An arginine juts from a helix of the target, a bacterial HicA family toxin from a type II toxin-antitoxin system. The site stretches from this helix to neighbouring strands that carry an isoleucine, a histidine and lysines. All structures and binding effects described here are predictions, and none has been measured.

Target sequence: MPLKPLPYREVKRRLEAAGFGEVSQKGSHVKFAKSTDEGTRTAIVPRHREITIGTLGSILRQAGISIEEFEVL

Starting binder, a 90-residue miniprotein: DKEEESEELFQTIVRLDNVLAIKPSKAAARLTRALILFHRDMDPDNPDKKAVRATIRLVKRFMKKNKGLSKAAIDTANKIIGMLNKMLAQ

Folding the sequences together gives this model.
């Protein structure tokens, strides 16, 4: 399925399913982190009711998650 | 008003990330990660001007070292520099 705008809670759920955990929040932006063999991966997610496709694309690049992987989470 | 300017900066950083991802590089990924973390840690009501100046230097250095940037990437990076300079003037 193509990437669609998603609410924060769904983006959080899928990142958590991929092994990320919420580590801190500043203002409306939440930092998620996952320990990997290559080091810590982080992704910054705005806590908005709707996260746009462009922002989601950036989040996935930060997290190192392909669109294909994200769509099955 | 400052919250709106901060959100505009975030969206401009996201735009730069998306534009640079068309032709990915390690240098581009490092720049956009640094910009995203800078913005996340910034207090829009009282930005750390030392960090703002350091961030401007990072963007300018990236542009100088990467000669094949698209017009969209150049325009977006310059917009970010302009927004950061405005923060220094406040």
């Amino acid at each position: 399925m193509p990437l669609k705008p998603l609410p924060y809670r769904e983006v959080k759920r899928r990142l958590e399913a991929a092994g990320f955990g919420e580590v801190s929040q500043k203002g409306s932006h939440v930092k998620f982190a996952k320990s990997t063999d290559e080091g810590t991966r982080t992704a910054i997610v705005p806590r908005h009711r709707e996260i746009t496709i462009g922002t989601l694309g950036s989040i996935l690049r930060q997290a190192g998650i392909s669109i294909e992987e994200f769509e099955v989470l | 008003d400052k919250e709106e300017e901060s959100e505009e900066l975030f969206q401009t950083i996201v735009r730069l990330d998306n534009v640079l991802a068309i032709k990915p590089s390690k240098a581009a990924a490092r720049l956009t990660r640094a910009l995203i973390l800078f913005h996340r840690d910034m207090d829009p009501d009282n930005p750390d001007k030392k960090a703002v100046r350091a961030t401007i230097r990072l963007v300018k250095r990236f542009m100088k070292k990467n000669k094949g940037l698209s017009k969209a990437a150049i325009d977006t990076a310059n917009k970010i520099i302009g927004m950061l300079n405005k923060m220094l003037a406040q």

Each round alters the best binder so far, called the reference, and is compared with it.

What happens with methionine in place of Asp17 on the binder's first helix and glutamate in place of Asp41 on its second? The pair comes out behind in the prediction. In the reference, Asp17 hydrogen-bonds to target Ser58 and forms a salt bridge with target Arg61, while Asp41 has a backbone hydrogen bond with target Lys26. The variant cannot be placed reliably on the target. Losing the salt bridge is a plausible cause, though either substitution could contribute.

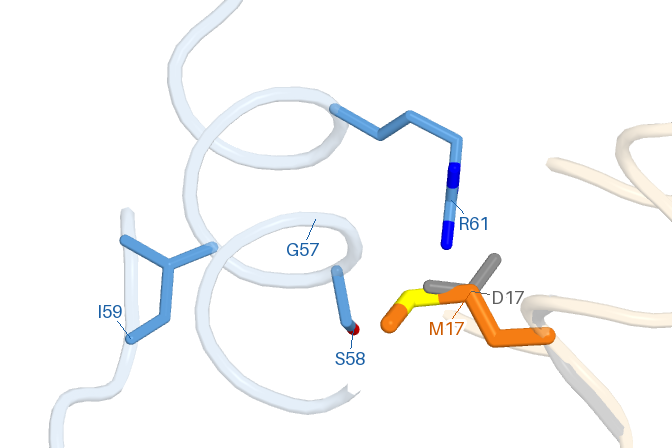
Methionine (orange) in place of Asp17 (gray), overlaid on the reference pose, with target residues including Ser58 and Arg61 in blue. These views use one predicted model apiece and draw its polar contacts as dashes; the discussion ignores those that don't recur across predictions.

How does leucine fare in place of Val14, on the first helix? It underperforms in silico. Valine only grazes target Gly54, Thr55 and Ser58, and with leucine the binding pose becomes uncertain. There may be too little room between the helices for a longer side chain.

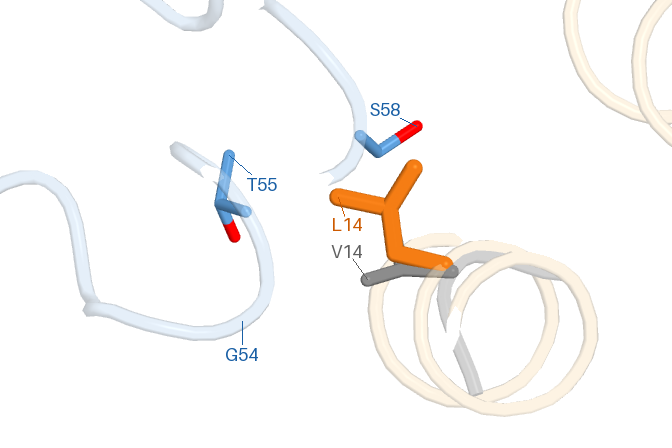
Leucine in place of Val14, near target Gly54, Thr55 and Ser58.

What about serine in place of Asp17? By the model, this design is less likely to bind, and no dependable pose emerges. Serine could in principle hydrogen-bond to target Ser58, but it has no charge to pair with target Arg61.

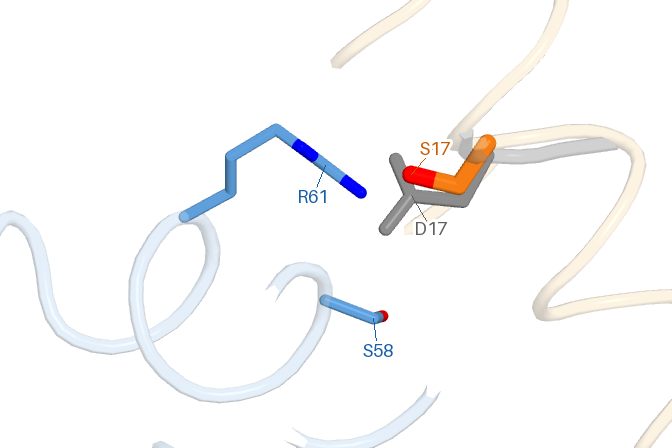
Serine in place of Asp17, overlaid on the reference pose beside target Ser58 and Arg61.

And glutamate in place of Asp17? It also comes out behind in the prediction, with its placement unresolved. Glutamate keeps the charge but is one carbon longer, which suggests that engaging target Ser58 and Arg61 together depends on reach as well.

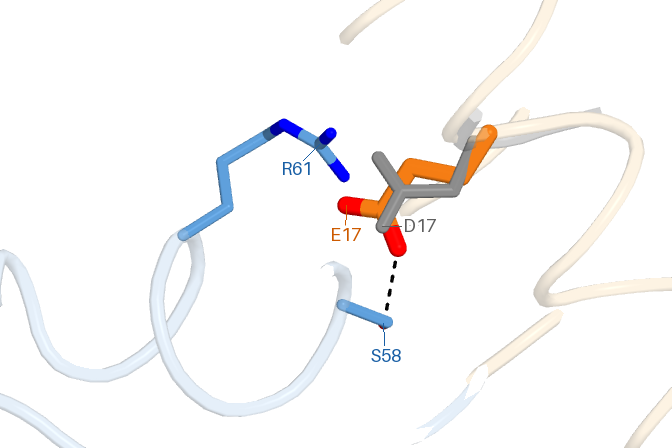
Glutamate in place of Asp17, with target Ser58 and Arg61.

What does lysine do in place of Ile36, on the second helix? The variant underperforms in silico. Isoleucine rests against target Ile44 and Gln62, whereas lysine yields no trustworthy complex. Burying a charge beside a hydrophobic side chain is probably costly.

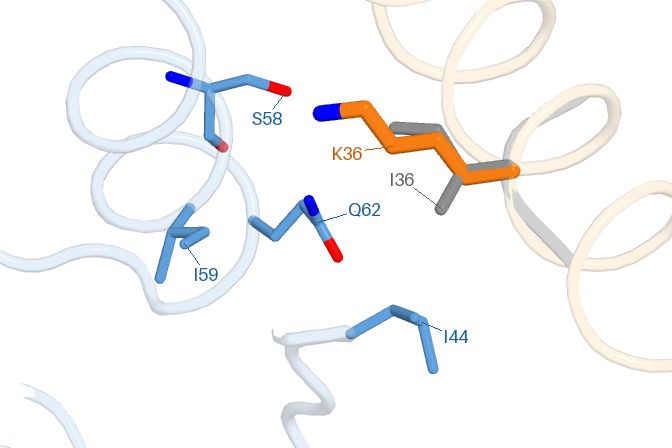
Lysine in place of Ile36, superimposed on the reference near target Ile44 and Gln62.

How does glycine in place of Glu7, on the first helix, combine with serine in place of Asp17? Binding is less likely, by the model. Glu7 only brushes target His29 and His48, and the variant has no clear docking position. Serine at 17 is already unfavourable alone, so this round says little about glycine.

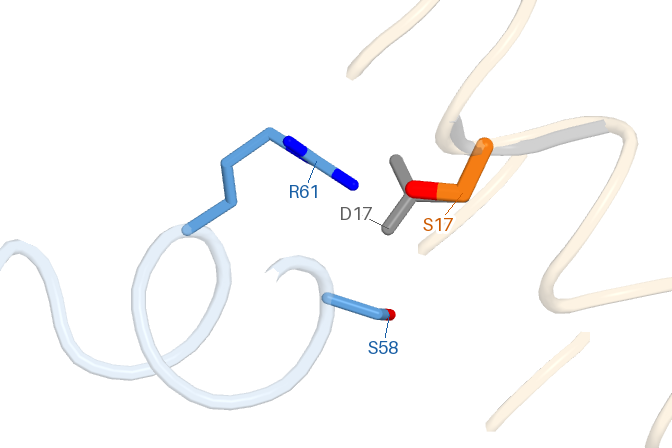
Serine in place of Asp17, with this variant laid over the reference at target Ser58 and Arg61.

What follows from isoleucine in place of Val14 and asparagine in place of Asp17? The design comes out behind in the prediction, without a settled pose. Asparagine has aspartate's shape but lacks the charge that complements target Arg61, while isoleucine adds bulk near the target helix. Their effects cannot be separated.

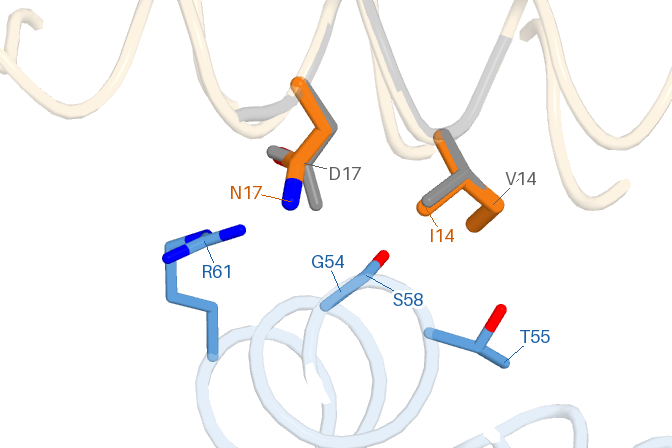
Isoleucine and asparagine in place of Val14 and Asp17, overlaid on the reference near target Gly54, Ser58 and Arg61.

What of arginine in place of Glu7, with phenylalanine in place of Arg33 on the second helix? Together they underperform in silico. Glu7 makes little contact, and Arg33 only skims target Thr40 and Thr42. Such faint contacts do not explain why the variant's pose is uncertain.

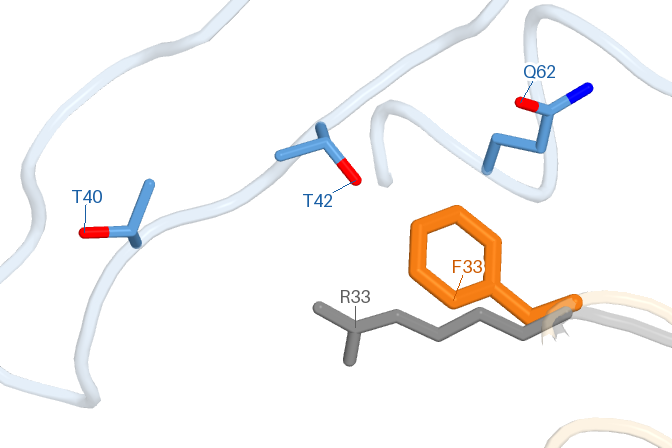
Phenylalanine in place of Arg33, superimposed on the reference beside target Thr40 and Thr42.

How does the binder respond to glutamate in place of Phe10, on the first helix, and serine in place of Ile36? It is less likely to bind, by the model, which cannot place it convincingly. In the reference, Phe10 lies against target His29 and Pro46, and Ile36 against target Ile44. Making both polar presumably removes useful hydrophobic packing.

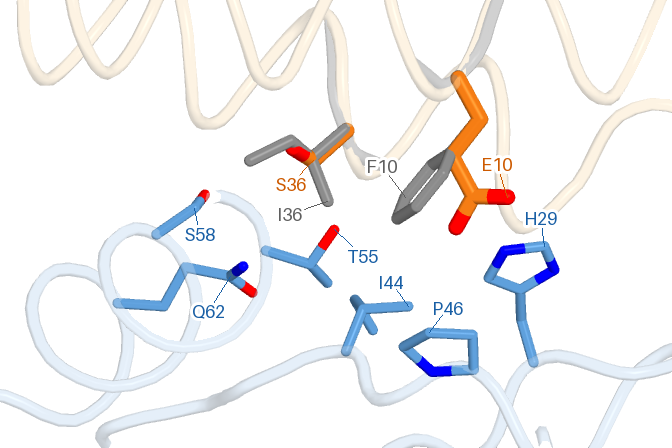
Glutamate and serine in place of Phe10 and Ile36, overlaid on the reference near target His29, Ile44 and Pro46.

What does alanine alone do in place of Phe10? It comes out behind in the prediction, again with a doubtful pose. Alanine is nonpolar but tiny, so covering target His29 and Pro46 seems to take size too. The starting design remains the reference.

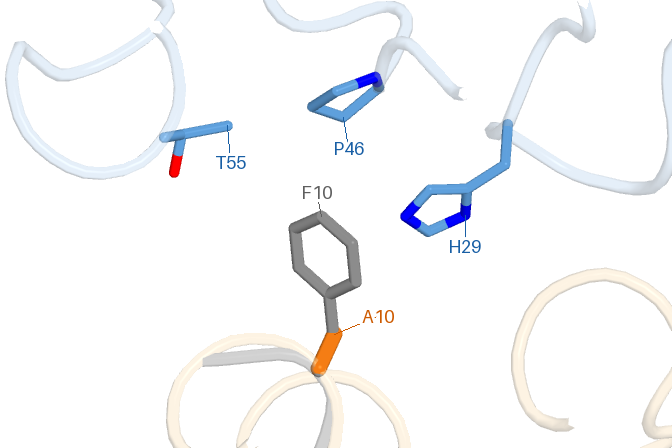
Alanine in place of Phe10, laid over the reference beside target His29 and Pro46.

What happens with phenylalanine in place of Ile36 and aspartate in place of the binder's Pro44, in the loop after the second helix? This pair outperforms the reference by a wide margin in silico. Phe36 meets target Ile44 and Gln62 as isoleucine does, but with a broader surface. Asp44 forms a salt bridge with target Lys26, where proline has no lasting contact.

Elsewhere, binder Phe10 reaches target Ile44, binder His39 settles against target His29, and binder Met42 gains a backbone hydrogen bond with target Lys26. Both packing and charge pairing may help, as neither substitution is tested alone. Both enter the new reference.

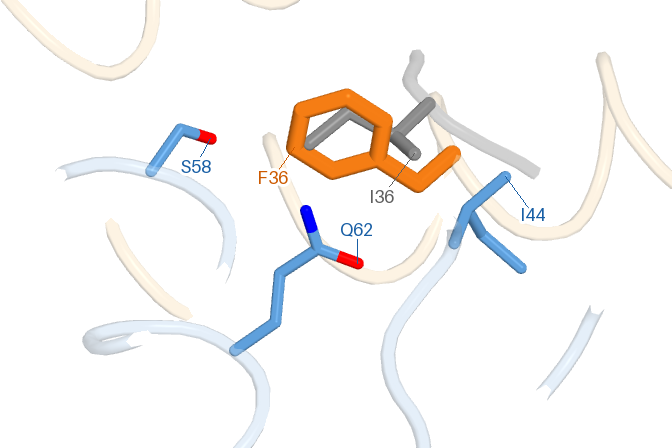
Phenylalanine in place of Ile36, with target Ile44, Ser58 and Gln62.

On this background, how does threonine fare in place of Asp17? It comes out far behind in the prediction, and the complex is poorly defined. Like serine, threonine offers a neutral hydroxyl where target Ser58 and Arg61 appear to favour a carboxylate.

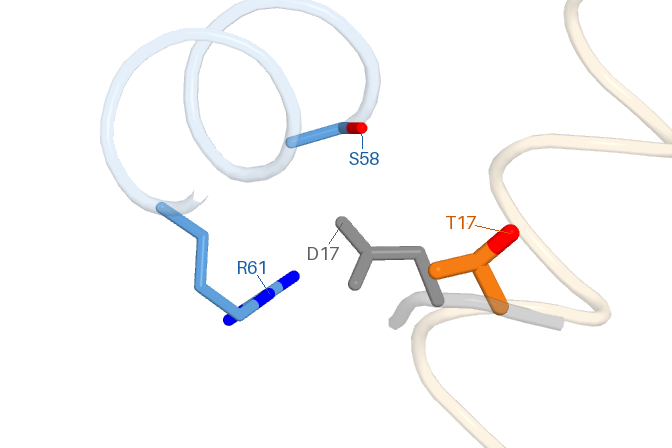
Threonine in place of Asp17, beside target Ser58 and Arg61.

What about tyrosine in place of both Asp17 and the second helix's His39? The model makes binding far less likely and finds no reliable pose. In the reference, His39 touches target His29 and shares a backbone hydrogen bond with target Lys26. Losing Asp17 could account for the result, so tyrosine at 39 is hard to judge.

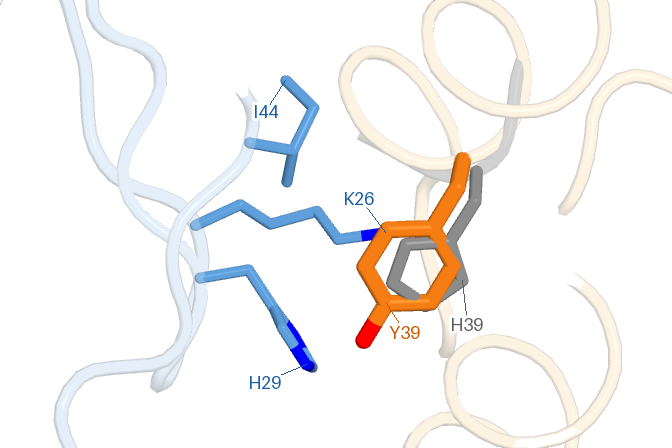
Tyrosine in place of His39, overlaid on the reference near target Lys26, His29 and Ile44.

What comes of leucine in place of Ala21, on the first helix, and tryptophan in place of Arg33? They underperform heavily in silico. Ala21 sits against target Arg61 and Arg33 at the fringe of the site, while the variant's placement is unclear. Either larger side chain might crowd the target.

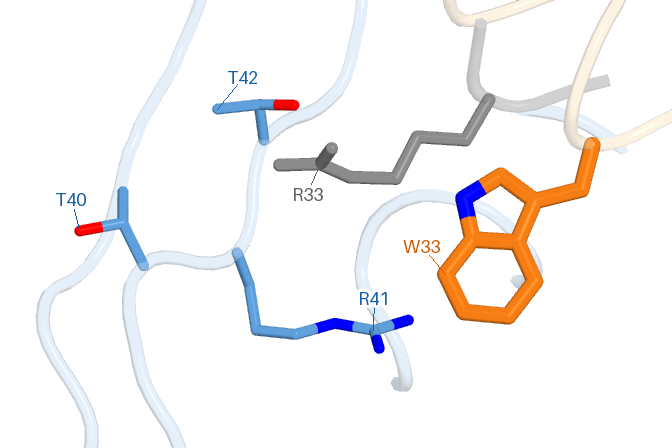
Tryptophan in place of Arg33, near target Thr40, Arg41 and Thr42.

And glutamine in place of Arg33, with phenylalanine in place of His39? This design comes out ahead in the prediction. Gln33 gives up arginine's faint contact with target Thr40 and Thr42. Phe39 retains histidine's interactions and also leans on target Lys26, while binder Val14 now nestles against target Ser58. A less polar ring may suit the lysine's hydrocarbon stem, though Gln33 could also contribute. Both substitutions are carried forward.

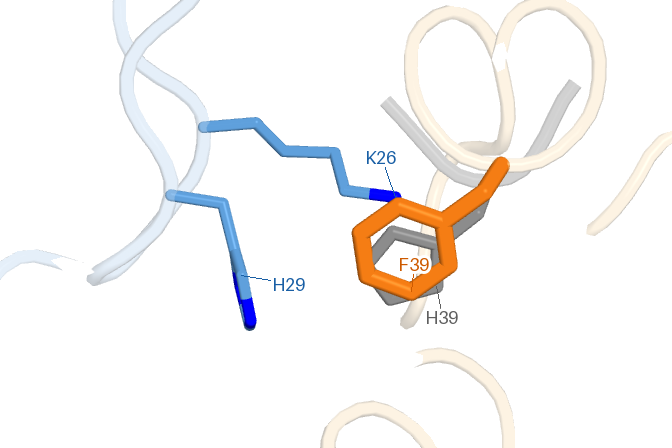
Phenylalanine in place of His39, with target Lys26 and His29.

How do glutamine in place of Asn18, on the first helix, and tyrosine in place of Phe36 perform? By the model, the variant is much less likely to bind. Asn18 hydrogen-bonds to target Arg61 and the backbone of target Gly54. Gln18 keeps the Gly54 bond and presses against that residue, but loses Arg61. Tyr36 still touches target Gln62 and adds a hydrogen bond to target Ser58. The lost bond or the cost of burying a hydroxyl may outweigh that addition.

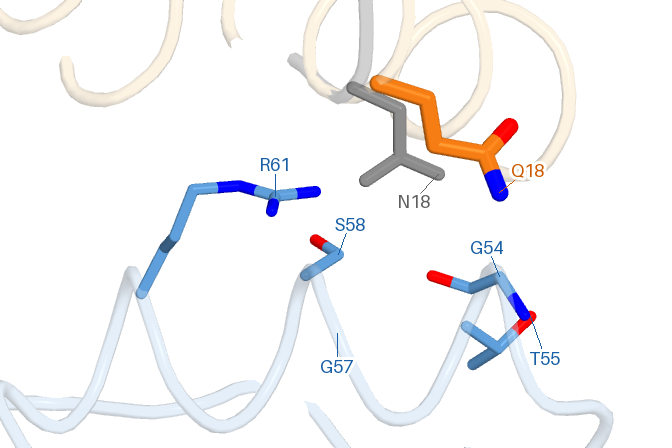
Glutamine in place of Asn18, near target Gly54, Ser58 and Arg61.

What do lysine in place of Val14 and tryptophan in place of Asp17 bring? They come out far behind in the prediction, with no credible pose. Lysine puts a long, positive side chain where valine fits against target Ser58, and tryptophan removes the acidic partner of target Arg61. Either could disrupt the interface.

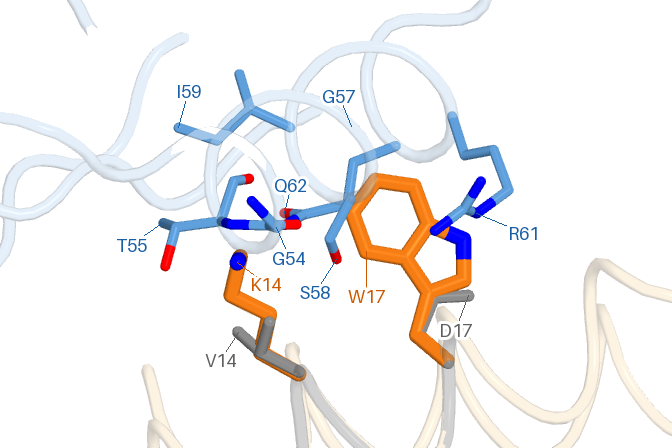
Lysine and tryptophan in place of Val14 and Asp17, superimposed on the reference near target Ser58 and Arg61.

What about threonine in place of Glu7 and methionine in place of Phe39? The pair greatly underperforms in silico. In this reference Glu7 hydrogen-bonds to target His29, whereas Thr7 rests on target His48. Met39 hardly reaches target His29 and loses the ring's hold on target Lys26, which also loses its bonds to binder Met42 and Asp44. The ring may help position that lysine, although the round does not isolate it.

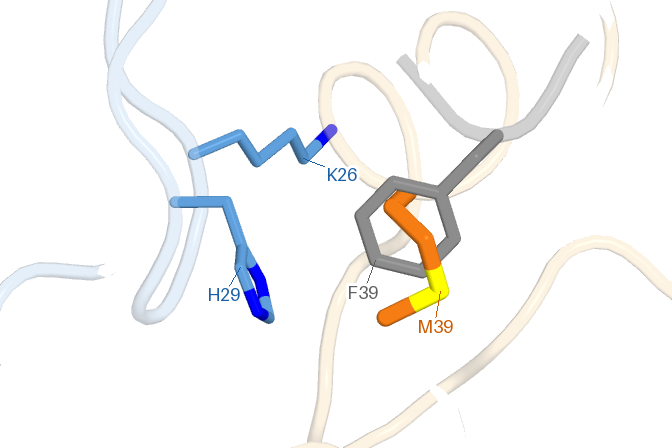
Methionine in place of Phe39, beside target Lys26 and His29.

What does isoleucine do in place of Arg40, on the second helix? It comes out far ahead in the prediction and joins the reference. Arg40 lies against target Lys31 and Ile44, bringing its positive charge close to the lysine's. Ile40 keeps both contacts and adds target His29. Binder Phe36 and Phe39 also close onto target Ile44, and binder Leu37 onto target Thr42. Relief of repulsion and tighter hydrophobic packing probably act together.

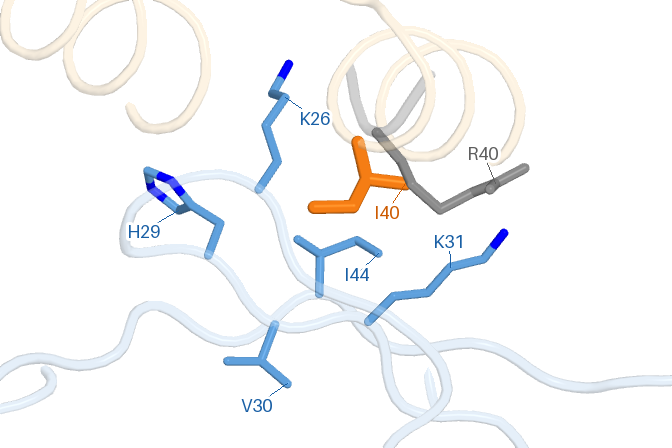
Isoleucine in place of Arg40, with target His29, Lys31 and Ile44.

This design is the best overall and far outperforms the start in silico. It carries the substituted residues Gln33, Phe36, Phe39, Ile40 and Asp44.

Final sequence: DKEEESEELFQTIVRLDNVLAIKPSKAAARLTQALFLFFIDMDDDNPDKKAVRATIRLVKRFMKKNKGLSKAAIDTANKIIGMLNKMLAQ

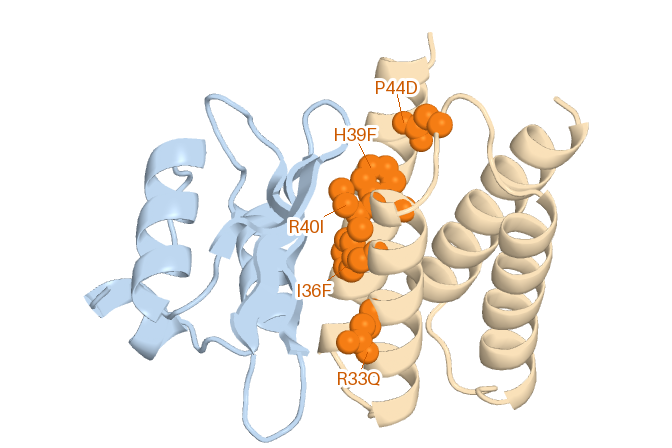
The final complex, with the target pale blue, the binder pale orange and side chains that differ from the start as orange spheres.

At the target's helix, the predictions favour a precise polar fit: binder Asp17 paired with target Ser58 and Arg61, supported by binder Asn18, with small side chains at 14 and 21. Across the strands they favour hydrophobic binder residues, with Phe10, Phe36, Phe39 and Ile40 gathered around target Ile44 and His29. At the rim, binder Asp41 and Asp44 complement target Lys31 and Lys26, and binder Glu7 hydrogen-bonds to target His29, though their separate contributions are untested.

The predictions argue against replacing Asp17, even with glutamate, and against shrinking Phe10 or enlarging Val14. They also favour keeping positive charge away from binder positions 36 and 40, where nonpolar side chains give the better modelled fit.